# Designing a minibinder for an arginine-rich face of a DUF4276 protein

The site on this DUF4276 family protein from Longimicrobium sp. mixes many arginines with a small nonpolar patch, spread over helices and strands. The chemical problem is to cover that patch while accommodating the positive charges nearby, which are costly to strip of water.

Target sequence: MSDVWIYVEGGGGKDSKDHLRQAFGQFLSGPRVAAREQRIRWRIVLCGSREQTYRMFQHRLQTQPDPGPVFLLVDADRPVSGTPREHLSGGETRWDLSFAGDRQCHLMVQVMESWFLADQAALVAFYGREFAAAQLSNRANVEEIPKQQVYESLDRATRNTRKGKYDKADHAPQILKNLDPERVRARAPHCNRLFEDLLKAIA

The starting binder is an acidic, 75-residue minibinder that meets the target with two helices: DEEDEEEEIENKLDDLFPELLQLIEKKGGKGHEAWKMFDELEEAAADGENLKEIARLAKEVAEYLKEELEEEEED

The two are predicted to dock like this:
């Protein structure tokens, strides 16, 4: 049985990794169901840091004969103007990605939380009526919202809710699990790219 | 259910391997003796047989590396 491997930045500890793996699996349920229909095992690996994610991705591709479809997914951490592979090979990251194809490298632009801003309904459902939607940064393309502004607007929109201000460890998995993928894909081009490339590799 | 149990073990291994790699990198990366063991364990886990034993061994290597790091900090 073949596998699809997705190496993802995130997860500070075991419980966080379990919750994030479930959340990414739910968010990516379209590709995940497609993989199941093709009898392809679906493997999401939460690697922790950016560097560990890169090392696991590199290790899989360089040591496994015929590894099957393997994907890298990390935060962009800044605006993206070229391909994800070019983005990660430049700037402060400066990774050598010569061992990988362009369609294997993917970014959450500018951070994972940018996807949350694309689905205000999911945020309202999680935080309730006290969620201050007017405080969120709002752009048709959420990837244009700077990383710092994403976090600052989430903090402002959530801090008076009964759940308290946005907390990545406690809130992000539940929010991600319940995002509408179609809303996010429509407002985050690199998220749409991820879905397209996963489906193409599984088909 | 046997398929559910195997999936849980696979998830545990998938979570453990990044931790192992991190520990090995703290000990010197590719030059450390555990690098070859990591490569062998990951390959064996991908084969899908003896997952319980592979998970036990991977966990033991991680604990060994953690103890080795603590001893070096004391010296």
């Amino acid at each position: 049985m073949s596998d699809v491997w997705i190496y993802v930045e995130g997860g500070g500890g075991k419980d966080s990794k379990d919750h994030l793996r479930q959340a990414f699996g739910q968010f990516l349920s379209g590709p995940r169901v497609a993989a199941r229909e093709q009898r392809i095992r679906w493997r999401i690996v939460l690697c922790g840091s950016r560097e560990q994610t890169y090392r696991m991705f590199q290790h899989r591709l360089q040591t496994q004969p015929d590894p099957g479809p393997v994907f890298l997914l990390v935060d962009a951490d800044r605006p993206v103007s070229g391909t994800p592979r070019e983005h990660l090979s430049g700037g402060e990251t400066r990774w050598d990605l010569s061992f990988a194809g362009d369609r294997q490298c993917h970014l959450m632009v500018q951070v994972m939380e940018s996807w949350f801003l694309a689905d205000q309904a999911a945020l309202v459902a999680f935080y309730g009526r006290e969620f201050a939607a007017a405080q969120l940064s709002n752009r048709a393309n959420v990837e244009e919202i700077p990383k710092q502004q994403v976090y600052e607007s989430l903090d402002r929109a959530t801090r008076n809710t009964r759940k308290g201000k946005y907390d990545k460890a406690d809130h992000a998995p539940q929010i991600l699990k319940n995002l509408d993928p179609e809303r996010v894909r429509a407002r985050a081009p690199h998220c749409n790219r991820l879905f397209e490339d996963l489906l193409k590799a599984i088909a | 259910d046997e398929e559910d149990e195997e999936e849980e073990i696979e998830n545990k291994l998938d979570d453990l391997f990044p931790e192992l790699l991190q520990l090995i990198e703290k000990k010197g990366g590719k030059g450390h003796e555990a690098w070859k063991m990591f490569d062998e364990l990951e390959e064996a886990a991908a084969d899908g047989e003896n997952l319980k034993e592979i998970a036990r061994l991977a966990k033991e290597v991680a604990e060994y590396l953690k103890e080795e790091l603590e001893e070096e900090e004391e010296d």

Nothing here is measured at the bench: both the structures and the effects of mutations come from computational prediction. Each variant is made from, and compared with, the best design so far, called the working design.

## 1. F38D

Binder F38, in helix 2, rests against target M56 and H59. With aspartate in its place, predicted affinity is far lower, and F38 stays. The variant has no reliable bound position. A short carboxylate probably cannot replace the ring's packing and is costly to bury beside methionine.

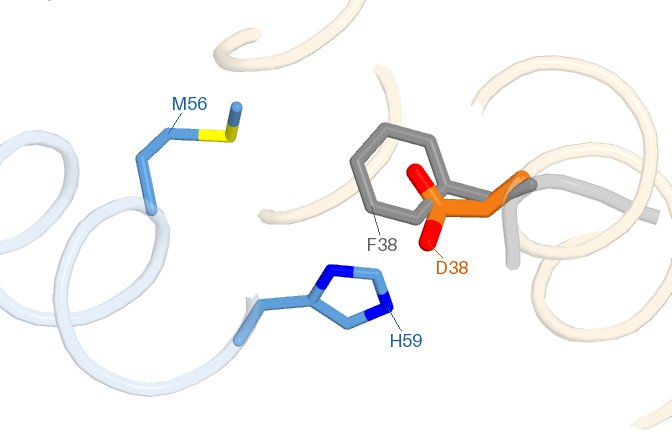
F38D laid onto the earlier design's pose, with the old side chain in gray, the new one in orange and target M56 and H59 in blue. These views use one predicted model apiece and draw its polar contacts as dashes; a bond that most other predictions lack is treated as absent in the text.

## 2. D15Y

In helix 1, binder D15 forms a salt bridge with target R21 and meets target K17 through packing and a backbone hydrogen bond. Tyrosine is strongly disfavored by the calculation and is discarded. The binder can no longer be placed with confidence, perhaps because a bulky ring fits poorly among these charged side chains.

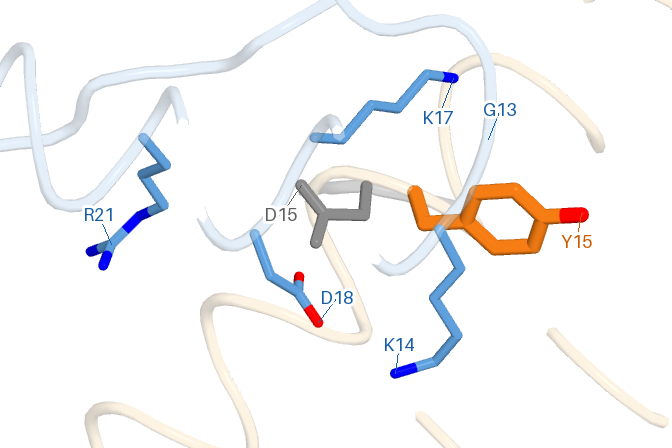
D15Y beside target K14, K17, D18 and R21.

## 3. E42A

Binder E42, in helix 2, hydrogen-bonds to target H59 and lies against target R60 in a salt bridge. Shortening it to alanine leaves predicted binding about the same, and the working design keeps E42. The alanine only grazes target H59, R60 and Q64. The glutamate's interactions may do little more than repay the cost of displacing water.

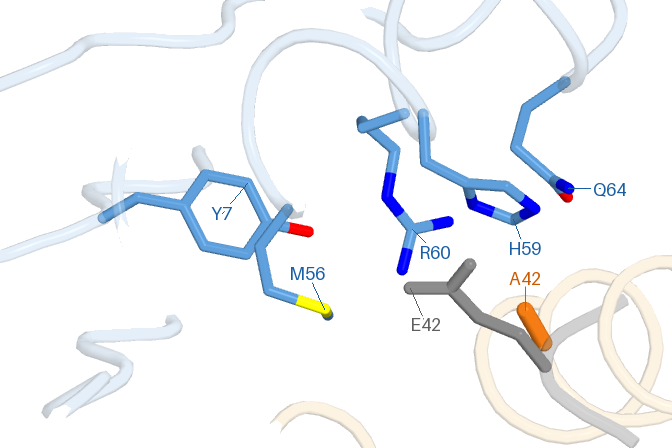
E42A with target Y7, M56, H59, R60 and Q64.

## 4. D75Q

D75 ends the binder chain, in a loop with no lasting target contact. The calculation is indifferent to glutamine here, so the mutation is not kept. Q75 also stays clear of the target, which presumably explains why losing the charge matters so little.

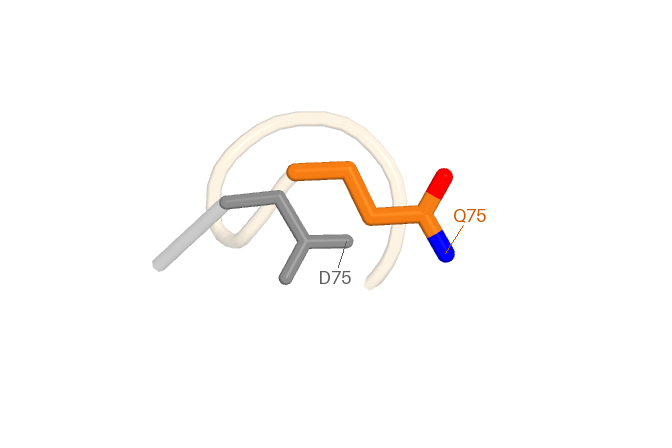
D75Q, with no target residue near enough to draw.

## 5. L21Y

Binder L21, in helix 1, packs against target R55 and M56. Predicted affinity is essentially unchanged with tyrosine, and the starting sequence remains the working design.

The ring keeps both neighbors and also reaches target H59, while binder E7 gains a salt bridge to target R36. However, the binder loses hydrogen bonds from D15 to target K17 and from D39 to target H59, along with P18's contact with target C47. These gains and losses may cancel.

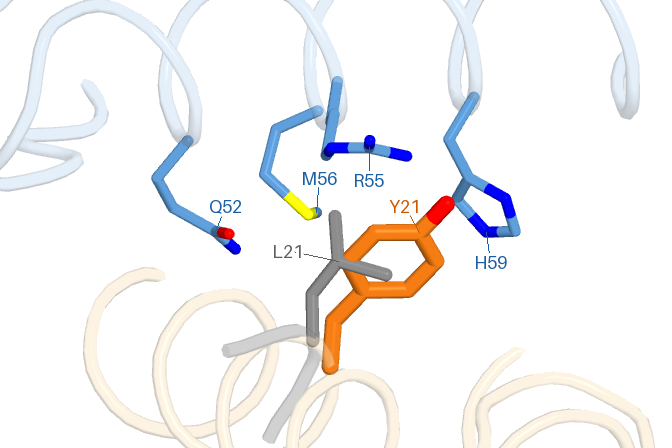
L21Y near target Q52, R55, M56 and H59.

## 6. D14E

Binder D14, in helix 1, faces a target strand, where it forms a salt bridge with R43 and touches V45. Glutamate is predicted to weaken binding greatly, so D14 is retained. No dependable pose emerges. Since the charge is the same, the likely problem is the extra methylene, which would displace the carboxylate in a closely fitted spot.

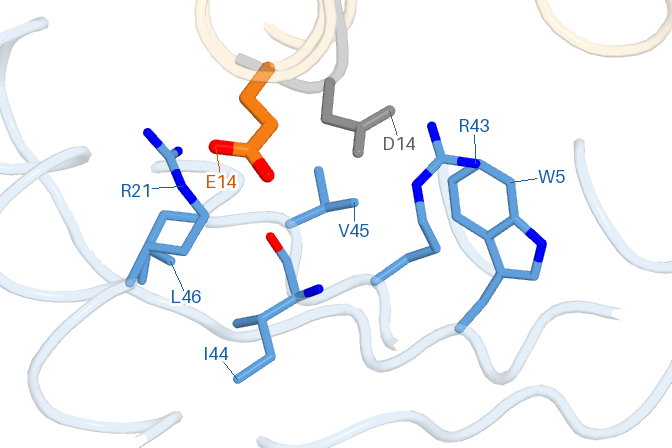
D14E laid onto the earlier design's pose, with target W5, R21, R43 and V45.

## 7. F38Y

This mutation adds a hydroxyl to binder F38, the helix 2 ring lying on target M56 and H59. The modelled interface deteriorates sharply, and the variant is dropped. With no trustworthy pose, the cause is uncertain, but the hydroxyl may lack room or a hydrogen-bond partner. Together with F38D, this suggests that the position needs a nonpolar side chain.

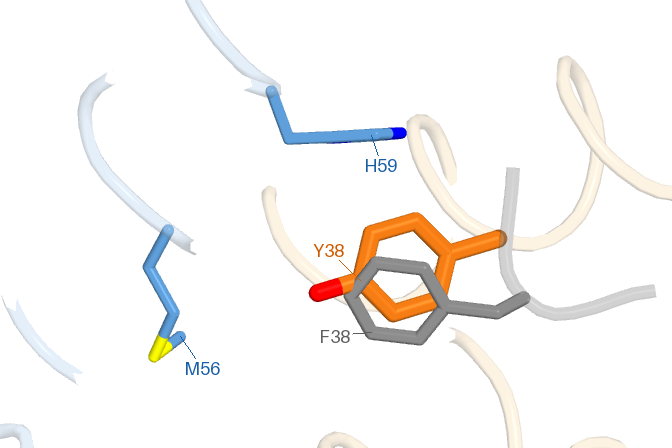
F38Y next to target M56 and H59.

## 8. L21F

Phenylalanine replaces binder L21, the helix 1 residue touching target R55 and M56. Predicted binding is stronger, and L21F enters the working design.

F21 spans target R55, M56 and H59. Binder D39 and A45 gain backbone hydrogen bonds with target Q64 and R43, respectively. Binder E42 switches its hydrogen bond from target H59 to Y7, and binder D15 loses its bond to target K17. A broader nonpolar surface plausibly helps. Tyrosine reaches the same residues without benefit, so its hydroxyl may carry an offsetting cost.

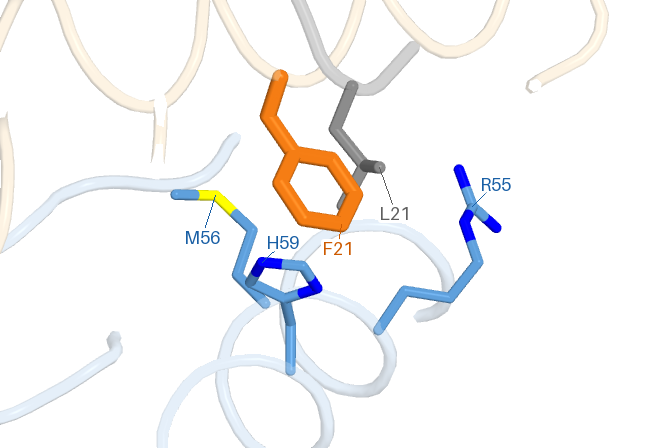
L21F with target R55, M56 and H59.

## 9. A46H

Binder A46, in helix 2, makes a backbone hydrogen bond with target R41. Histidine lowers predicted affinity and is not carried forward.

H46 keeps that bond, leans on target D3 and hydrogen-bonds to the backbone of target M1, while binder D39 loses its backbone bond with target Q64. These contacts do not clearly explain the decline.

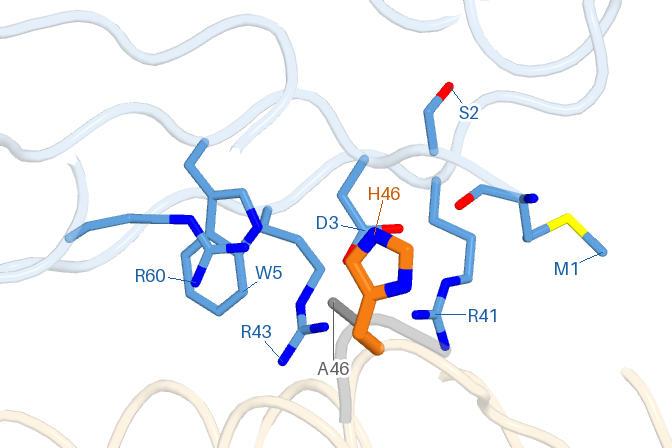
A46H among target M1, D3, W5, R41, R43 and R60.

## 10. D47E

Binder D47, in helix 2, only brushes target R41. The longer glutamate is disfavored by the calculation, and D47 stays.

E47 is just as marginal a contact. Elsewhere, binder P18 leaves target C47, and the backbone hydrogen bonds of binder D39 with target Q64 and of binder A45 with target R43 disappear. The effect may therefore be indirect, through the way the helices are seated.

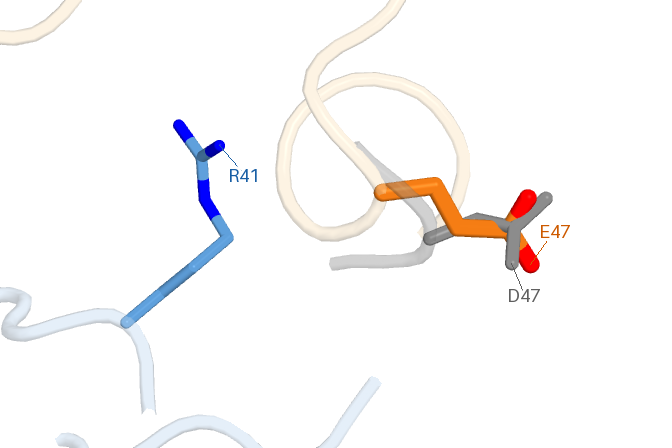
D47E beside target R41.

## 11. D15N

Binder D15, in helix 1, currently touches target K17 and pairs with target R21, but also lies near the like charge of target D18. Neutral asparagine makes little difference to predicted affinity and is not adopted.

N15 hydrogen-bonds to target D18, and the pose shifts. Binder E10 trades its salt bridge with target R41 for one with R21, binder N11 moves from target R21 to D18, and binder D14 loses its salt bridge with target R43. Relief of repulsion may balance the losses. Compared with D15Y, this suggests that size matters more here than charge.

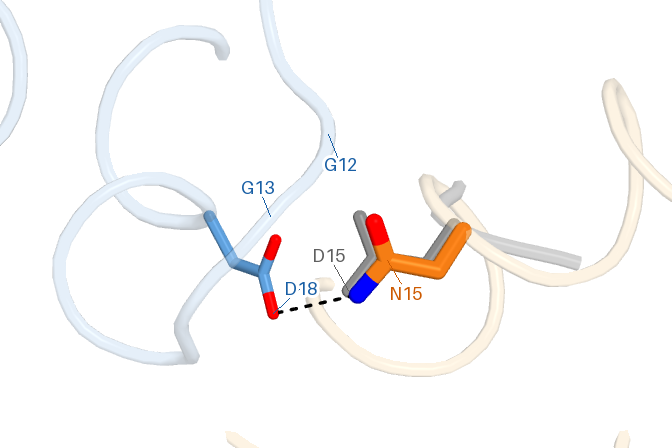
D15N with the old binder laid onto the new pose, showing target G12, G13 and D18.

## 12. A45D

Binder A45, in helix 2, meets target R41 and R43 only through backbone hydrogen bonds. With aspartate, the modelled interface improves greatly, and the working design becomes L21F/A45D.

D45 forms salt bridges with both arginines and keeps the backbone bond with target R41. Binder E7 also pairs with target R32, and binder E10 settles against target R43. The binder gives up the contacts of P18, D39 and E42 with target C47, Q64 and Y7, respectively. The gain probably comes from placing a carboxylate where neighboring strand arginines can share it.

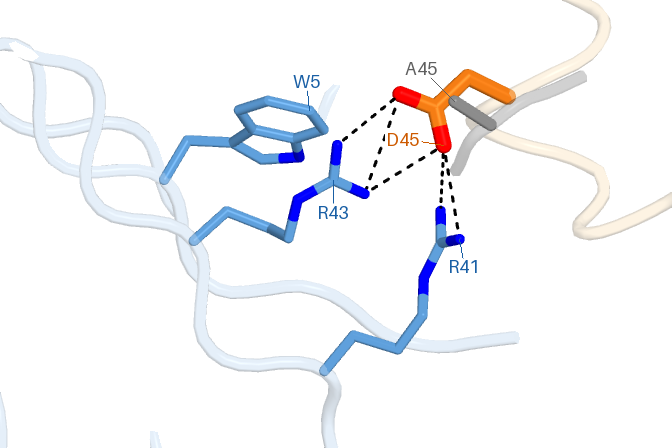
A45D with target W5, R41 and R43.

## 13. E43Q

Binder E43, in helix 2, makes only glancing contact with target Q64. Predicted binding holds steady with glutamine, and the working design is unchanged. Q43 skims target Q64 and P65. With no salt bridge to lose, this position seems to have little use for its charge.

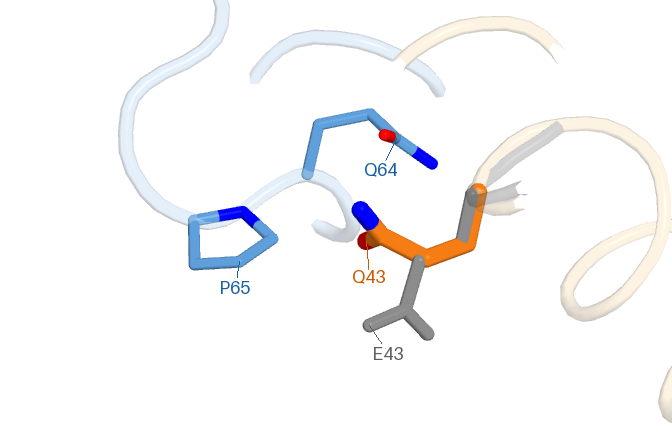
E43Q near target Q64 and P65.

## 14. A46K

Binder A46, in helix 2, now sits at the fringe of target M1, D3, R41 and Q64. Lysine is neither favored nor disfavored by the calculation, so alanine remains.

K46 reaches a target loop, packing against and hydrogen-bonding to Q64 and bonding to the backbone of P65 and D66. Binder F17 gains contact with target W5 and binder D39 regains its bond with target Q64, but binder E7 loses target R32. Immobilizing a flexible, well-hydrated lysine may cost as much as these bonds return. As with histidine, added contacts bring no predicted benefit.

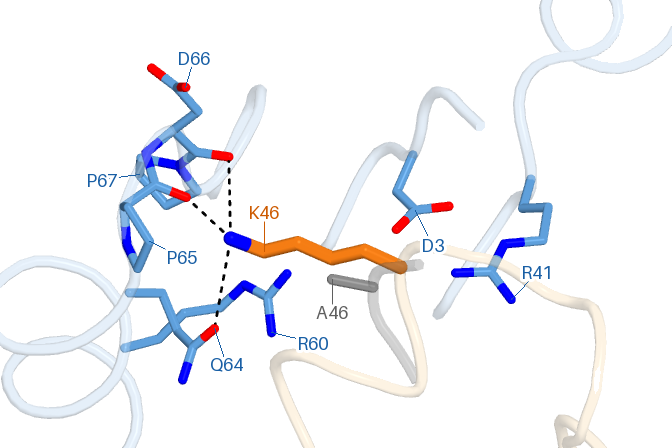
A46K with target D3, R41, Q64, P65 and D66.

## 15. W35M

Binder W35, in helix 2, lies against target H59. Methionine gives similar predicted affinity and is not taken up.

M35 has no persistent target contact, and the links from binder D39 to target H59 and from binder E42 to target R60 are lost. Meanwhile, binder N11 hydrogen-bonds to target R21, and binder D15 and F17 touch target D18 and W5, respectively. Helix 1 may be compensating for a looser helix 2.

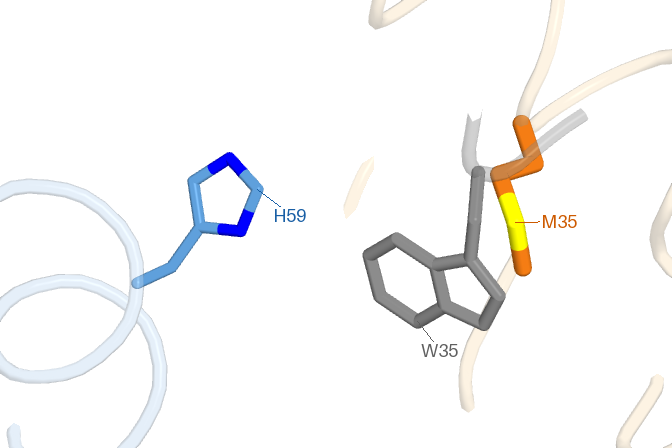
W35M beside target H59.

## 16. D14W

In helix 1, binder D14 fits against target R43 and V45, forming a salt bridge with the arginine. Predicted binding is much weaker with tryptophan, and the mutation is rejected.

W14 packs against target W5 and R43 but cannot supply the salt bridge. Binder E10 loses its contacts with target R41 and R43, and binder D45 ends up near the negative charge of target D3. Taken with D14E, this suggests that larger side chains disturb the fit along the strand.

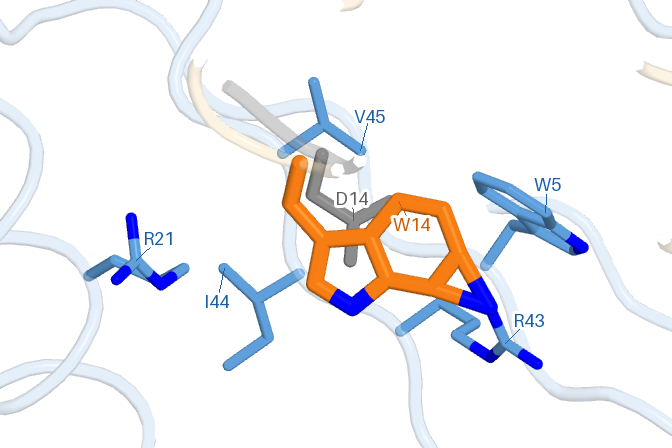
D14W among target W5, R21, R43, I44 and V45.

## 17. E10L

Binder E10, in helix 1, pairs with target R41 and rests on target R43. The modelled interface is about as good with leucine, and E10 is kept.

L10 packs against both arginines. Binder F17 meets target W5, binder A46 forms a backbone-to-backbone hydrogen bond with target M1, and binder D45 approaches the like-charged target D3. Packing along the arginines' hydrocarbon stems may make up for the missing salt bridge.

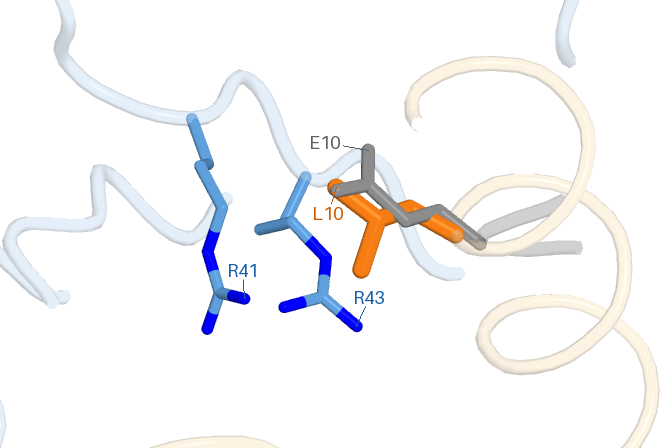
E10L next to target R41 and R43.

## 18. D4A

Binder D4, near the start of helix 1, has no consistent contact with the target. Alanine leaves predicted affinity about where it was and is not retained. A4 finds no partner either, as expected for a position outside the interface.

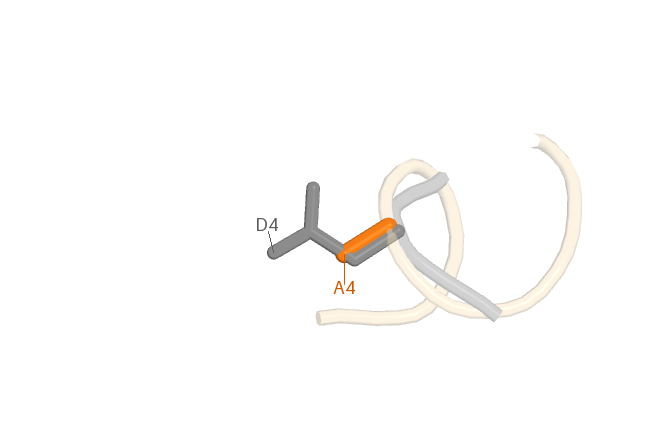
D4A, with no target residue within drawing distance.

## The resulting design

The best design overall is L21F/A45D. Its interface is modelled with confidence, and its predicted binding is far stronger than that of the starting binder.

Final sequence: DEEDEEEEIENKLDDLFPELFQLIEKKGGKGHEAWKMFDELEEADADGENLKEIARLAKEVAEYLKEELEEEEED

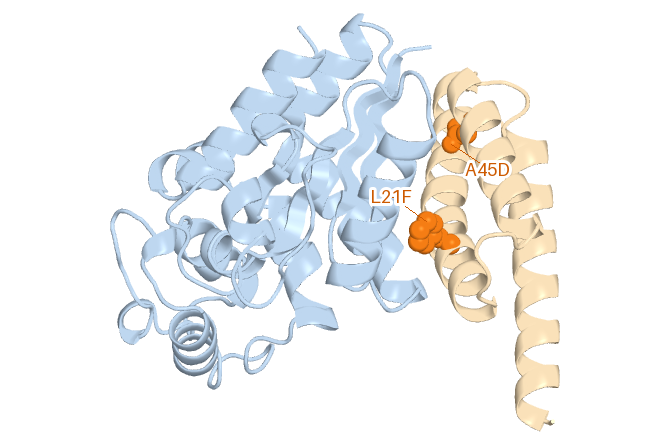
The whole complex, with the target in pale blue, the binder in pale orange and the side chains introduced by L21F/A45D as orange spheres.

## What this target wants from a binder

The predictions favor short acidic side chains facing the target's strand arginines: binder D45 between target R41 and R43, and binder D14 against target R43 and V45. They also favor nonpolar rings over the target helix bearing R55, M56 and H59, with phenylalanine the best residue tried at binder positions 21 and 38. Binder P18 covers target V45 and M56, and binder E3, E7 and E25 pair with other target arginines, though no variant tests their contribution.

Placement appears to count for more than total charge. Removing the acid at binder position 4, 10, 15, 42, 43 or 75 can leave predicted affinity unchanged, as does replacing W35 with methionine.

The calculations argue against enlarging binder D14, putting a polar group at position 38 or placing a bulky ring at position 15. Less severely, they disfavor histidine at position 46 and glutamate at position 47. Even a conservative mutation deserves caution, since an extra methylene at position 14 or a hydroxyl at position 38 is enough to weaken predicted binding greatly.